# Changing a nanobody's interface with MJ0978

The target was MJ0978, an uncharacterized protein from Methanocaldococcus jannaschii.

Target sequence: MGEIILNIRELNLKGEVYRVVNGYAKVKFEEFGVAENMIKYKFISPWIALNEKNYLEYKELDEDGKKELLEKILVGNILSMSKYLDYTVEEKLKAGLLEYEDFVVKYKGNKFIGFWGEFLVNFNIPNYLGIGRKVSKGFGSVIRVEE

Starting nanobody: EVQLVESGGGLVQPGGSLRLSCAASGRSFSRLFLAWYRQAPGKGRELVAGINVLGSTVYADSVKGRFTISRDNAKNTLYLQMNSLRPEDTAVYYCAAGAGGLDALLEGDEDDFEYWGQGTLVTVSS

Numbering runs sequentially along each chain and follows no antibody scheme. Every structure and outcome here was computed, and none was measured.

The site combined a target strand, running through Glu101, Phe103 and Tyr107, with neighbouring loops. From the binder's CDR1, Arg27 and Arg31 formed salt bridges with target Glu101, and Arg31 also lay against target Trp116. CDR2's Leu54 met target Tyr128. In CDR3, Ala99, Leu102 and Asp103 rested on target Phe103, Ser45 and Lys137, respectively, while Glu107 and Asp112 held target Lys108.

## Round 1: D103E

D103E in CDR3 left computed binding about the same and was not kept. The longer acid still lay against target Lys137 and, in a shifted pose, also reached target Ile5 and Leu6, with no evident benefit.

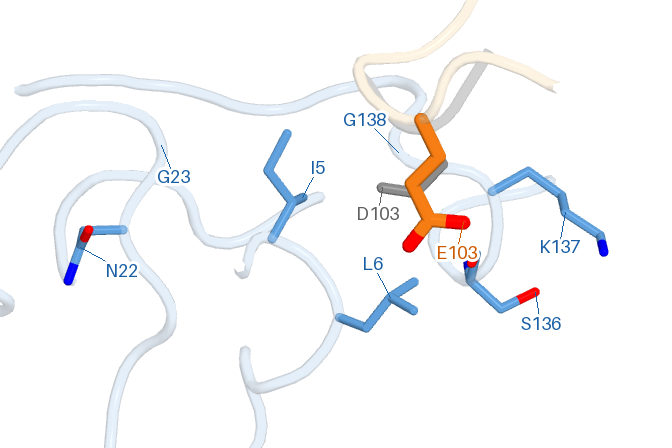
D103E, with the old side chain in gray, the new one in orange, and target residues including Ile5, Leu6 and Lys137 in blue. Throughout, dashed lines are the polar contacts of just the one model drawn; the discussion ignores those that don't recur across predictions.

## Round 2: L102D and E107V

With L102D and E107V in CDR3, the design came out far behind the start in the prediction. No reliable pose emerged. Charging the leucine beside target Ser45 may have been costly, as may removing the salt bridge to target Lys108.

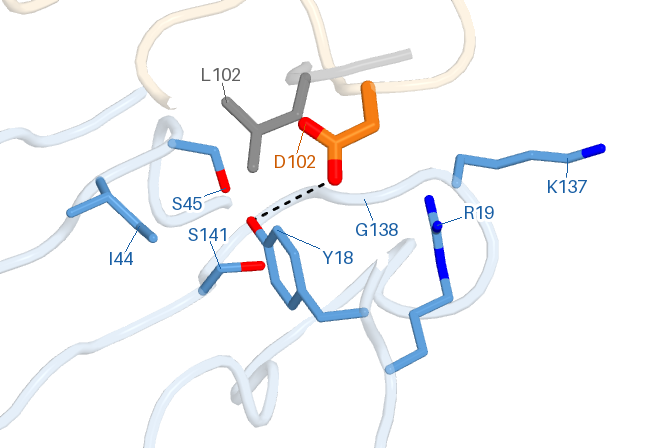
L102D, shown with target Ile44, Ser45 and Gly138.

## Round 3: A99R and E107D

The CDR3 pair A99R and E107D came out level with the start in the prediction and was set aside. Arginine rested on target Phe103 as alanine had, and the shorter acid preserved the salt bridge to target Lys108, so both positions apparently kept their roles.

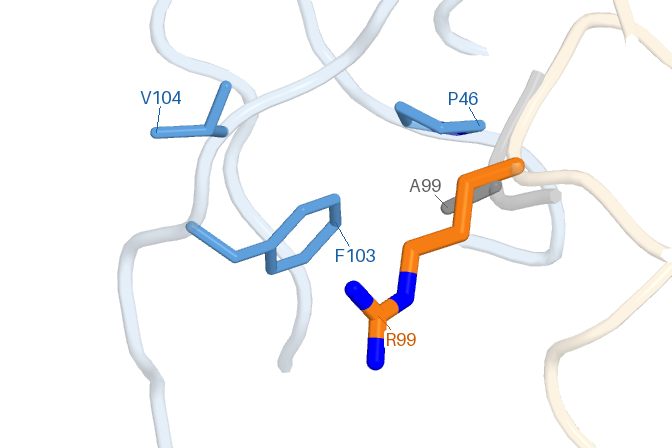
A99R beside target Pro46, Phe103 and Val104.

## Round 4: G100I

G100I in CDR3 made little difference to computed binding, so glycine stayed. Glycine had only grazed the target, whereas isoleucine lay against target Tyr107, Lys137 and Phe139. However, the nanobody took a different pose, so these contacts were not simply additions to the old interface.

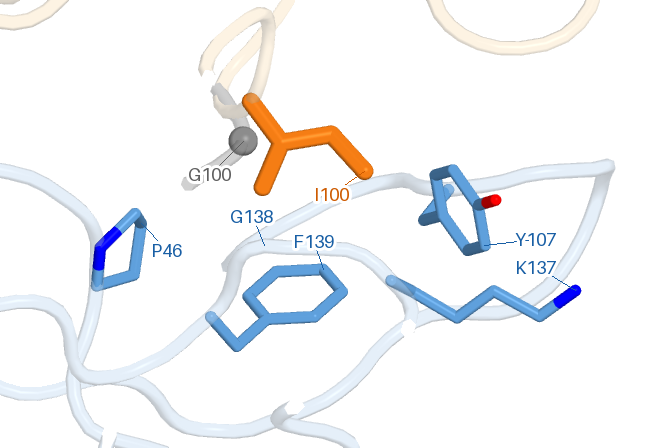
G100I near target Tyr107, Lys137 and Phe139, with the old binder laid onto the new pose.

## Round 5: R31M

R31M in CDR1 was expected to bind about as well as the start and was not adopted. Methionine gave up the salt bridge to target Glu101, stayed against target Trp116 and reached target Ile44. Hydrophobic contact may have compensated for the lost charge pair.

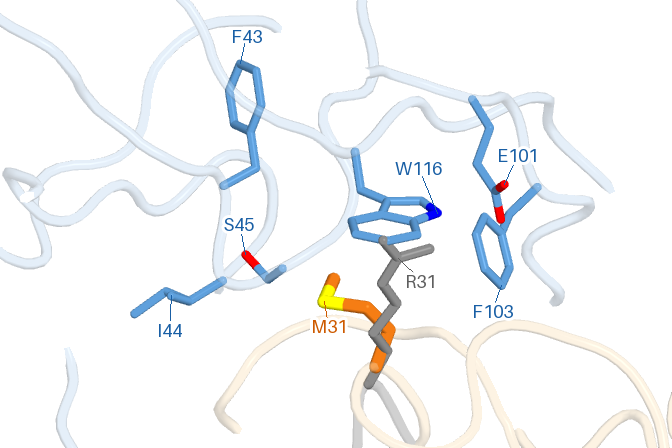
R31M among target Ile44, Glu101 and Trp116.

## Round 6: R31W and G101H

Computed binding went down with R31W in CDR1 and G101H in CDR3, and both were dropped. The nanobody could not be placed with confidence. Possible causes were losing Arg31's salt bridge and adding bulk where binder Gly101 had skimmed target Lys137, Gly138 and Phe139.

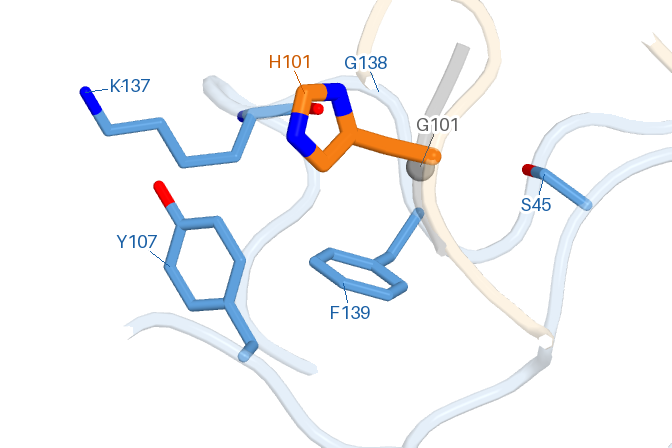
G101H, shown with target Lys137, Gly138 and Phe139.

## Round 7: E114D

E114D in CDR3 left the prediction essentially unchanged, and the start remained the best design so far. Both acids only brushed target Val104 and Lys106, so side-chain length probably had little to act on in these poses.

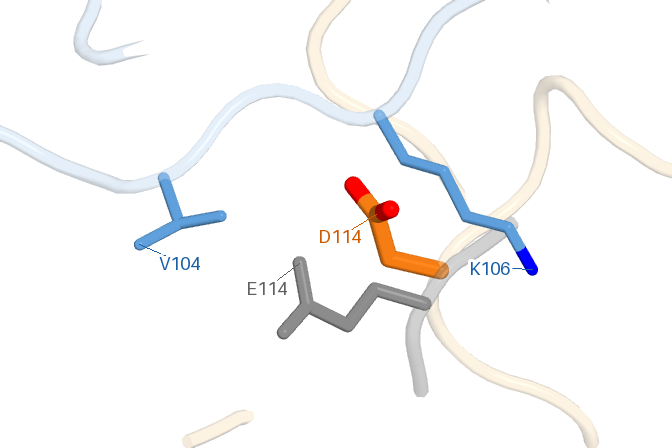
E114D near target Val104 and Lys106.

## Round 8: D103M

With D103M in CDR3, computed binding held steady, and the change was not kept. Methionine stayed on target Lys137 and added target Asn7 and Tyr24. The pose shifted, and binder Ala99 and Asp112 lost their contacts, perhaps offsetting the additions.

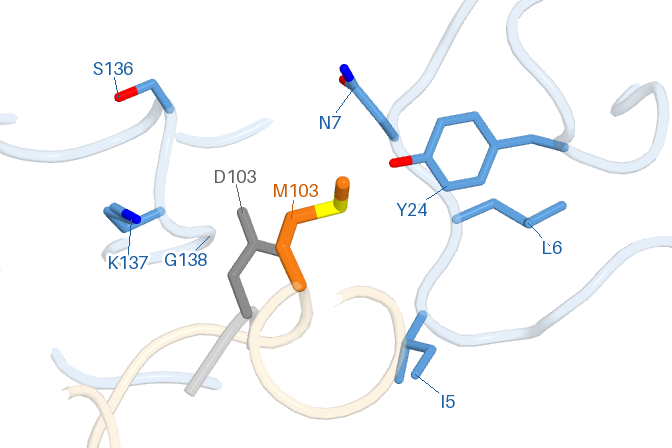
D103M beside target Asn7, Tyr24 and Lys137.

## Round 9: D103G and D112A

D103G and D112A in CDR3 gave what was expected to be a weaker binder than the start. Gly103 made a backbone hydrogen bond with target Lys137, but Ala112 lost aspartate's hydrogen bond to the backbone of target Lys108. Removing two acids plausibly suited this lysine-rich surface poorly.

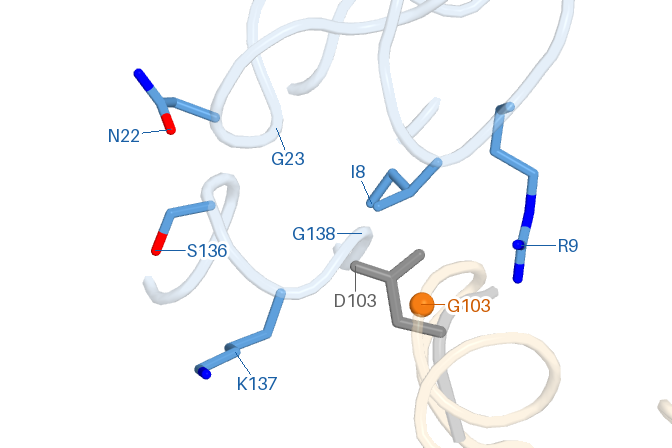
D103G near target Arg9, Lys137 and Gly138.

## Round 10: N52I and V58M

The CDR2 changes N52I and V58M came out behind in the prediction and were discarded. Neither original residue had a steady target contact, and their hydrophobic replacements only grazed the polar target Asn12. The shifted pose also separated binder Ala99 from target Phe103, which may have contributed.

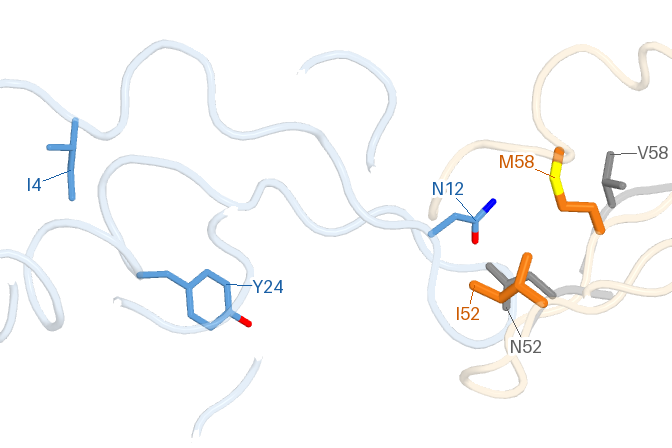
N52I and V58M with target Ile4, Asn12 and Tyr24.

## Round 11: D103E and F113Y

Computed binding went up slightly with D103E and F113Y in CDR3, making this the best design so far. Glu103 lay against target Lys137 and Tyr113 brushed target Lys106, just as their predecessors had. D103E alone had been neutral, which suggested a role for tyrosine or the combination, but the contacts did not explain the gain.

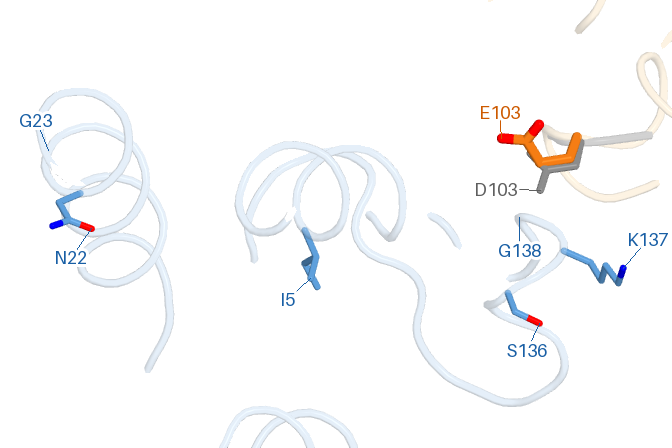
D103E beside target Ser136, Lys137 and Gly138.

## Round 12: A99D and E107Q

A99D and E107Q in CDR3 fell behind the round 11 design in the prediction and were dropped. Asp99 sat only loosely near target Phe103, where alanine had packed, and Gln107 lost salt bridges to target Lys108 and Lys137. Either placing charge beside a hydrophobic patch or removing it beside lysines could have been responsible.

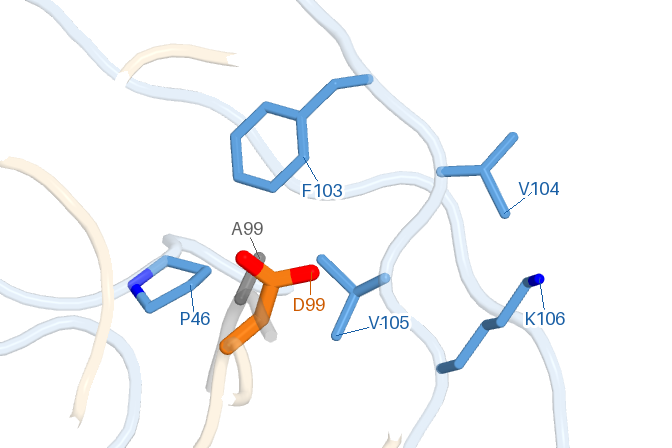
A99D near target Pro46, Phe103 and Val105.

## Round 13: A99W

With A99W in CDR3, the design was expected to be a stronger binder and became the best design so far. Alanine had packed only against target Phe103. Tryptophan spanned target Pro46, Phe103, Val105 and Phe139 and hydrogen-bonded to the backbone of target Lys106.

Covering this hydrophobic patch probably drove the gain, although the pose also shifted. Binder Leu102 and Asp112 lost hydrogen bonds, while binder Gly101 gained a backbone hydrogen bond with target Lys137 and binder Val53 met target Ile44.

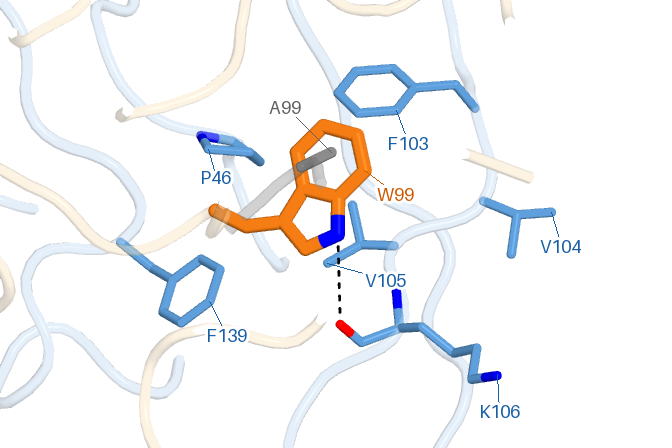
A99W against target Pro46, Phe103, Val105, Lys106 and Phe139.

## Round 14: W99F and E114D

W99F and E114D in CDR3 came out ahead of the round 13 design in the prediction, and both were carried forward. Phenylalanine covered the same hydrophobic patch without tryptophan's hydrogen bond. Binder Glu114 had by now settled against target Lys106 and Tyr107, bonding to the backbone of target Lys108. Aspartate kept those contacts and added a hydrogen bond to the backbone of target Gly109.

E114D had been neutral in round 7, so the shorter acid may have helped only once it sat against this loop. Its effect could not be separated from that of the smaller ring.

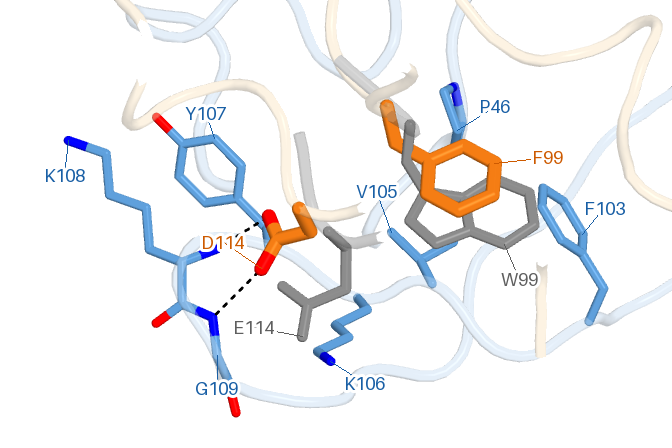
W99F and E114D with target Pro46, Phe103 and Val105 through Gly109.

## Round 15: V53Y and L106T

V53Y in CDR2 and L106T in CDR3 sent computed binding far down, and neither was kept. The variant had no dependable pose. Val53 had rested on target Ile44, whereas Leu106 had no steady target contact. Tyrosine may have been too large, or threonine may have altered the shape of CDR3.

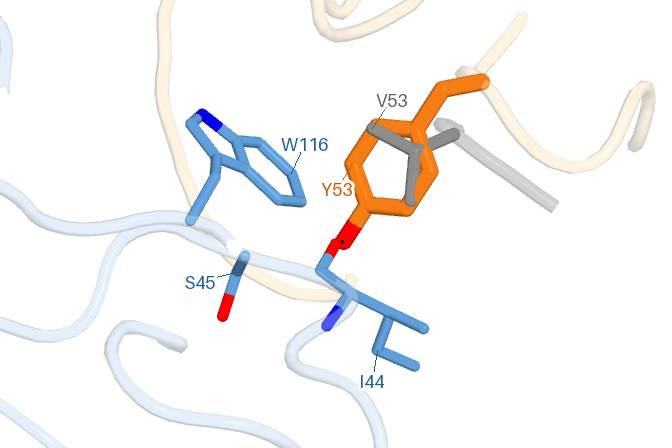
V53Y, shown with target Ile44, Ser45 and Trp116.

## Round 16: L106I and D114E

With L106I and D114E in CDR3, the design was expected to be a weaker binder than that of round 14 and was set aside. Ile106 newly reached target Met1 and Ile5, while Glu114 kept aspartate's contacts and added a salt bridge to target Lys106. However, binder Arg31 and Tyr115 lost packing against target Glu101 and Lys106, respectively. Those losses may have outweighed the local gains.

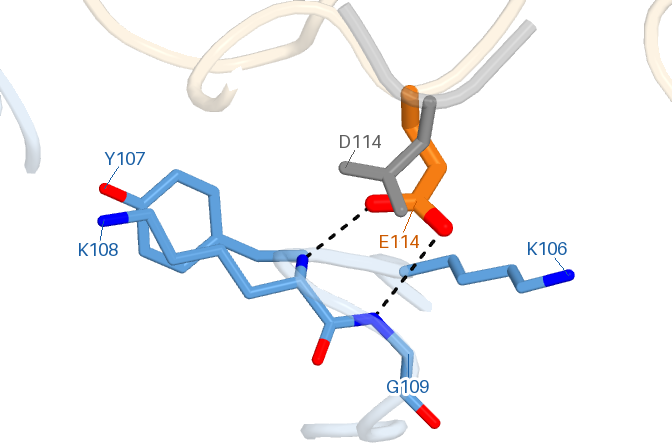
D114E beside target Lys106, Tyr107, Lys108 and Gly109.

## The resulting design

The best design overall came from round 14: EVQLVESGGGLVQPGGSLRLSCAASGRSFSRLFLAWYRQAPGKGRELVAGINVLGSTVYADSVKGRFTISRDNAKNTLYLQMNSLRPEDTAVYYCAAGFGGLEALLEGDEDDYDYWGQGTLVTVSS

It carried A99F, D103E, F113Y and E114D, all in CDR3. It came out far ahead of the start in the prediction, with moderate confidence in its modelled interface.

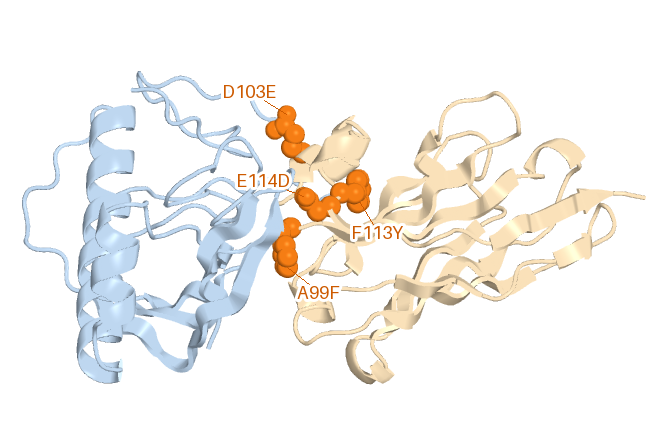
The whole final complex, with the target in pale blue, the binder in pale orange and side chains that differ from the start as orange spheres.

## What this target wants from a binder

The predictions most clearly favored an aromatic side chain at binder position 99, covering target Pro46, Phe103, Val105 and Phe139. They also favored acids along target Lys106 through Gly109. There, binder Asp114 bonded to the backbone and binder Asp112 paired with target Lys108, while binder Tyr115 lay against target Lys106.

Around this core, the favored design kept Arg27 and Arg31 opposite target Glu101, although methionine was tolerated at 31. Its aliphatic Val53 and Leu54 covered target Ile44, and its Gly101 bonded to the backbone of target Lys137. Binder position 103 accepted aspartate, glutamate or methionine.

The predictions disfavored variants that put aspartate at binder position 99 or 102, removed the acid at 107 or 112, or placed rings at 31, 53 or 101. Each of these came with a second change, so they are reasons for caution, with no single change shown to be the cause.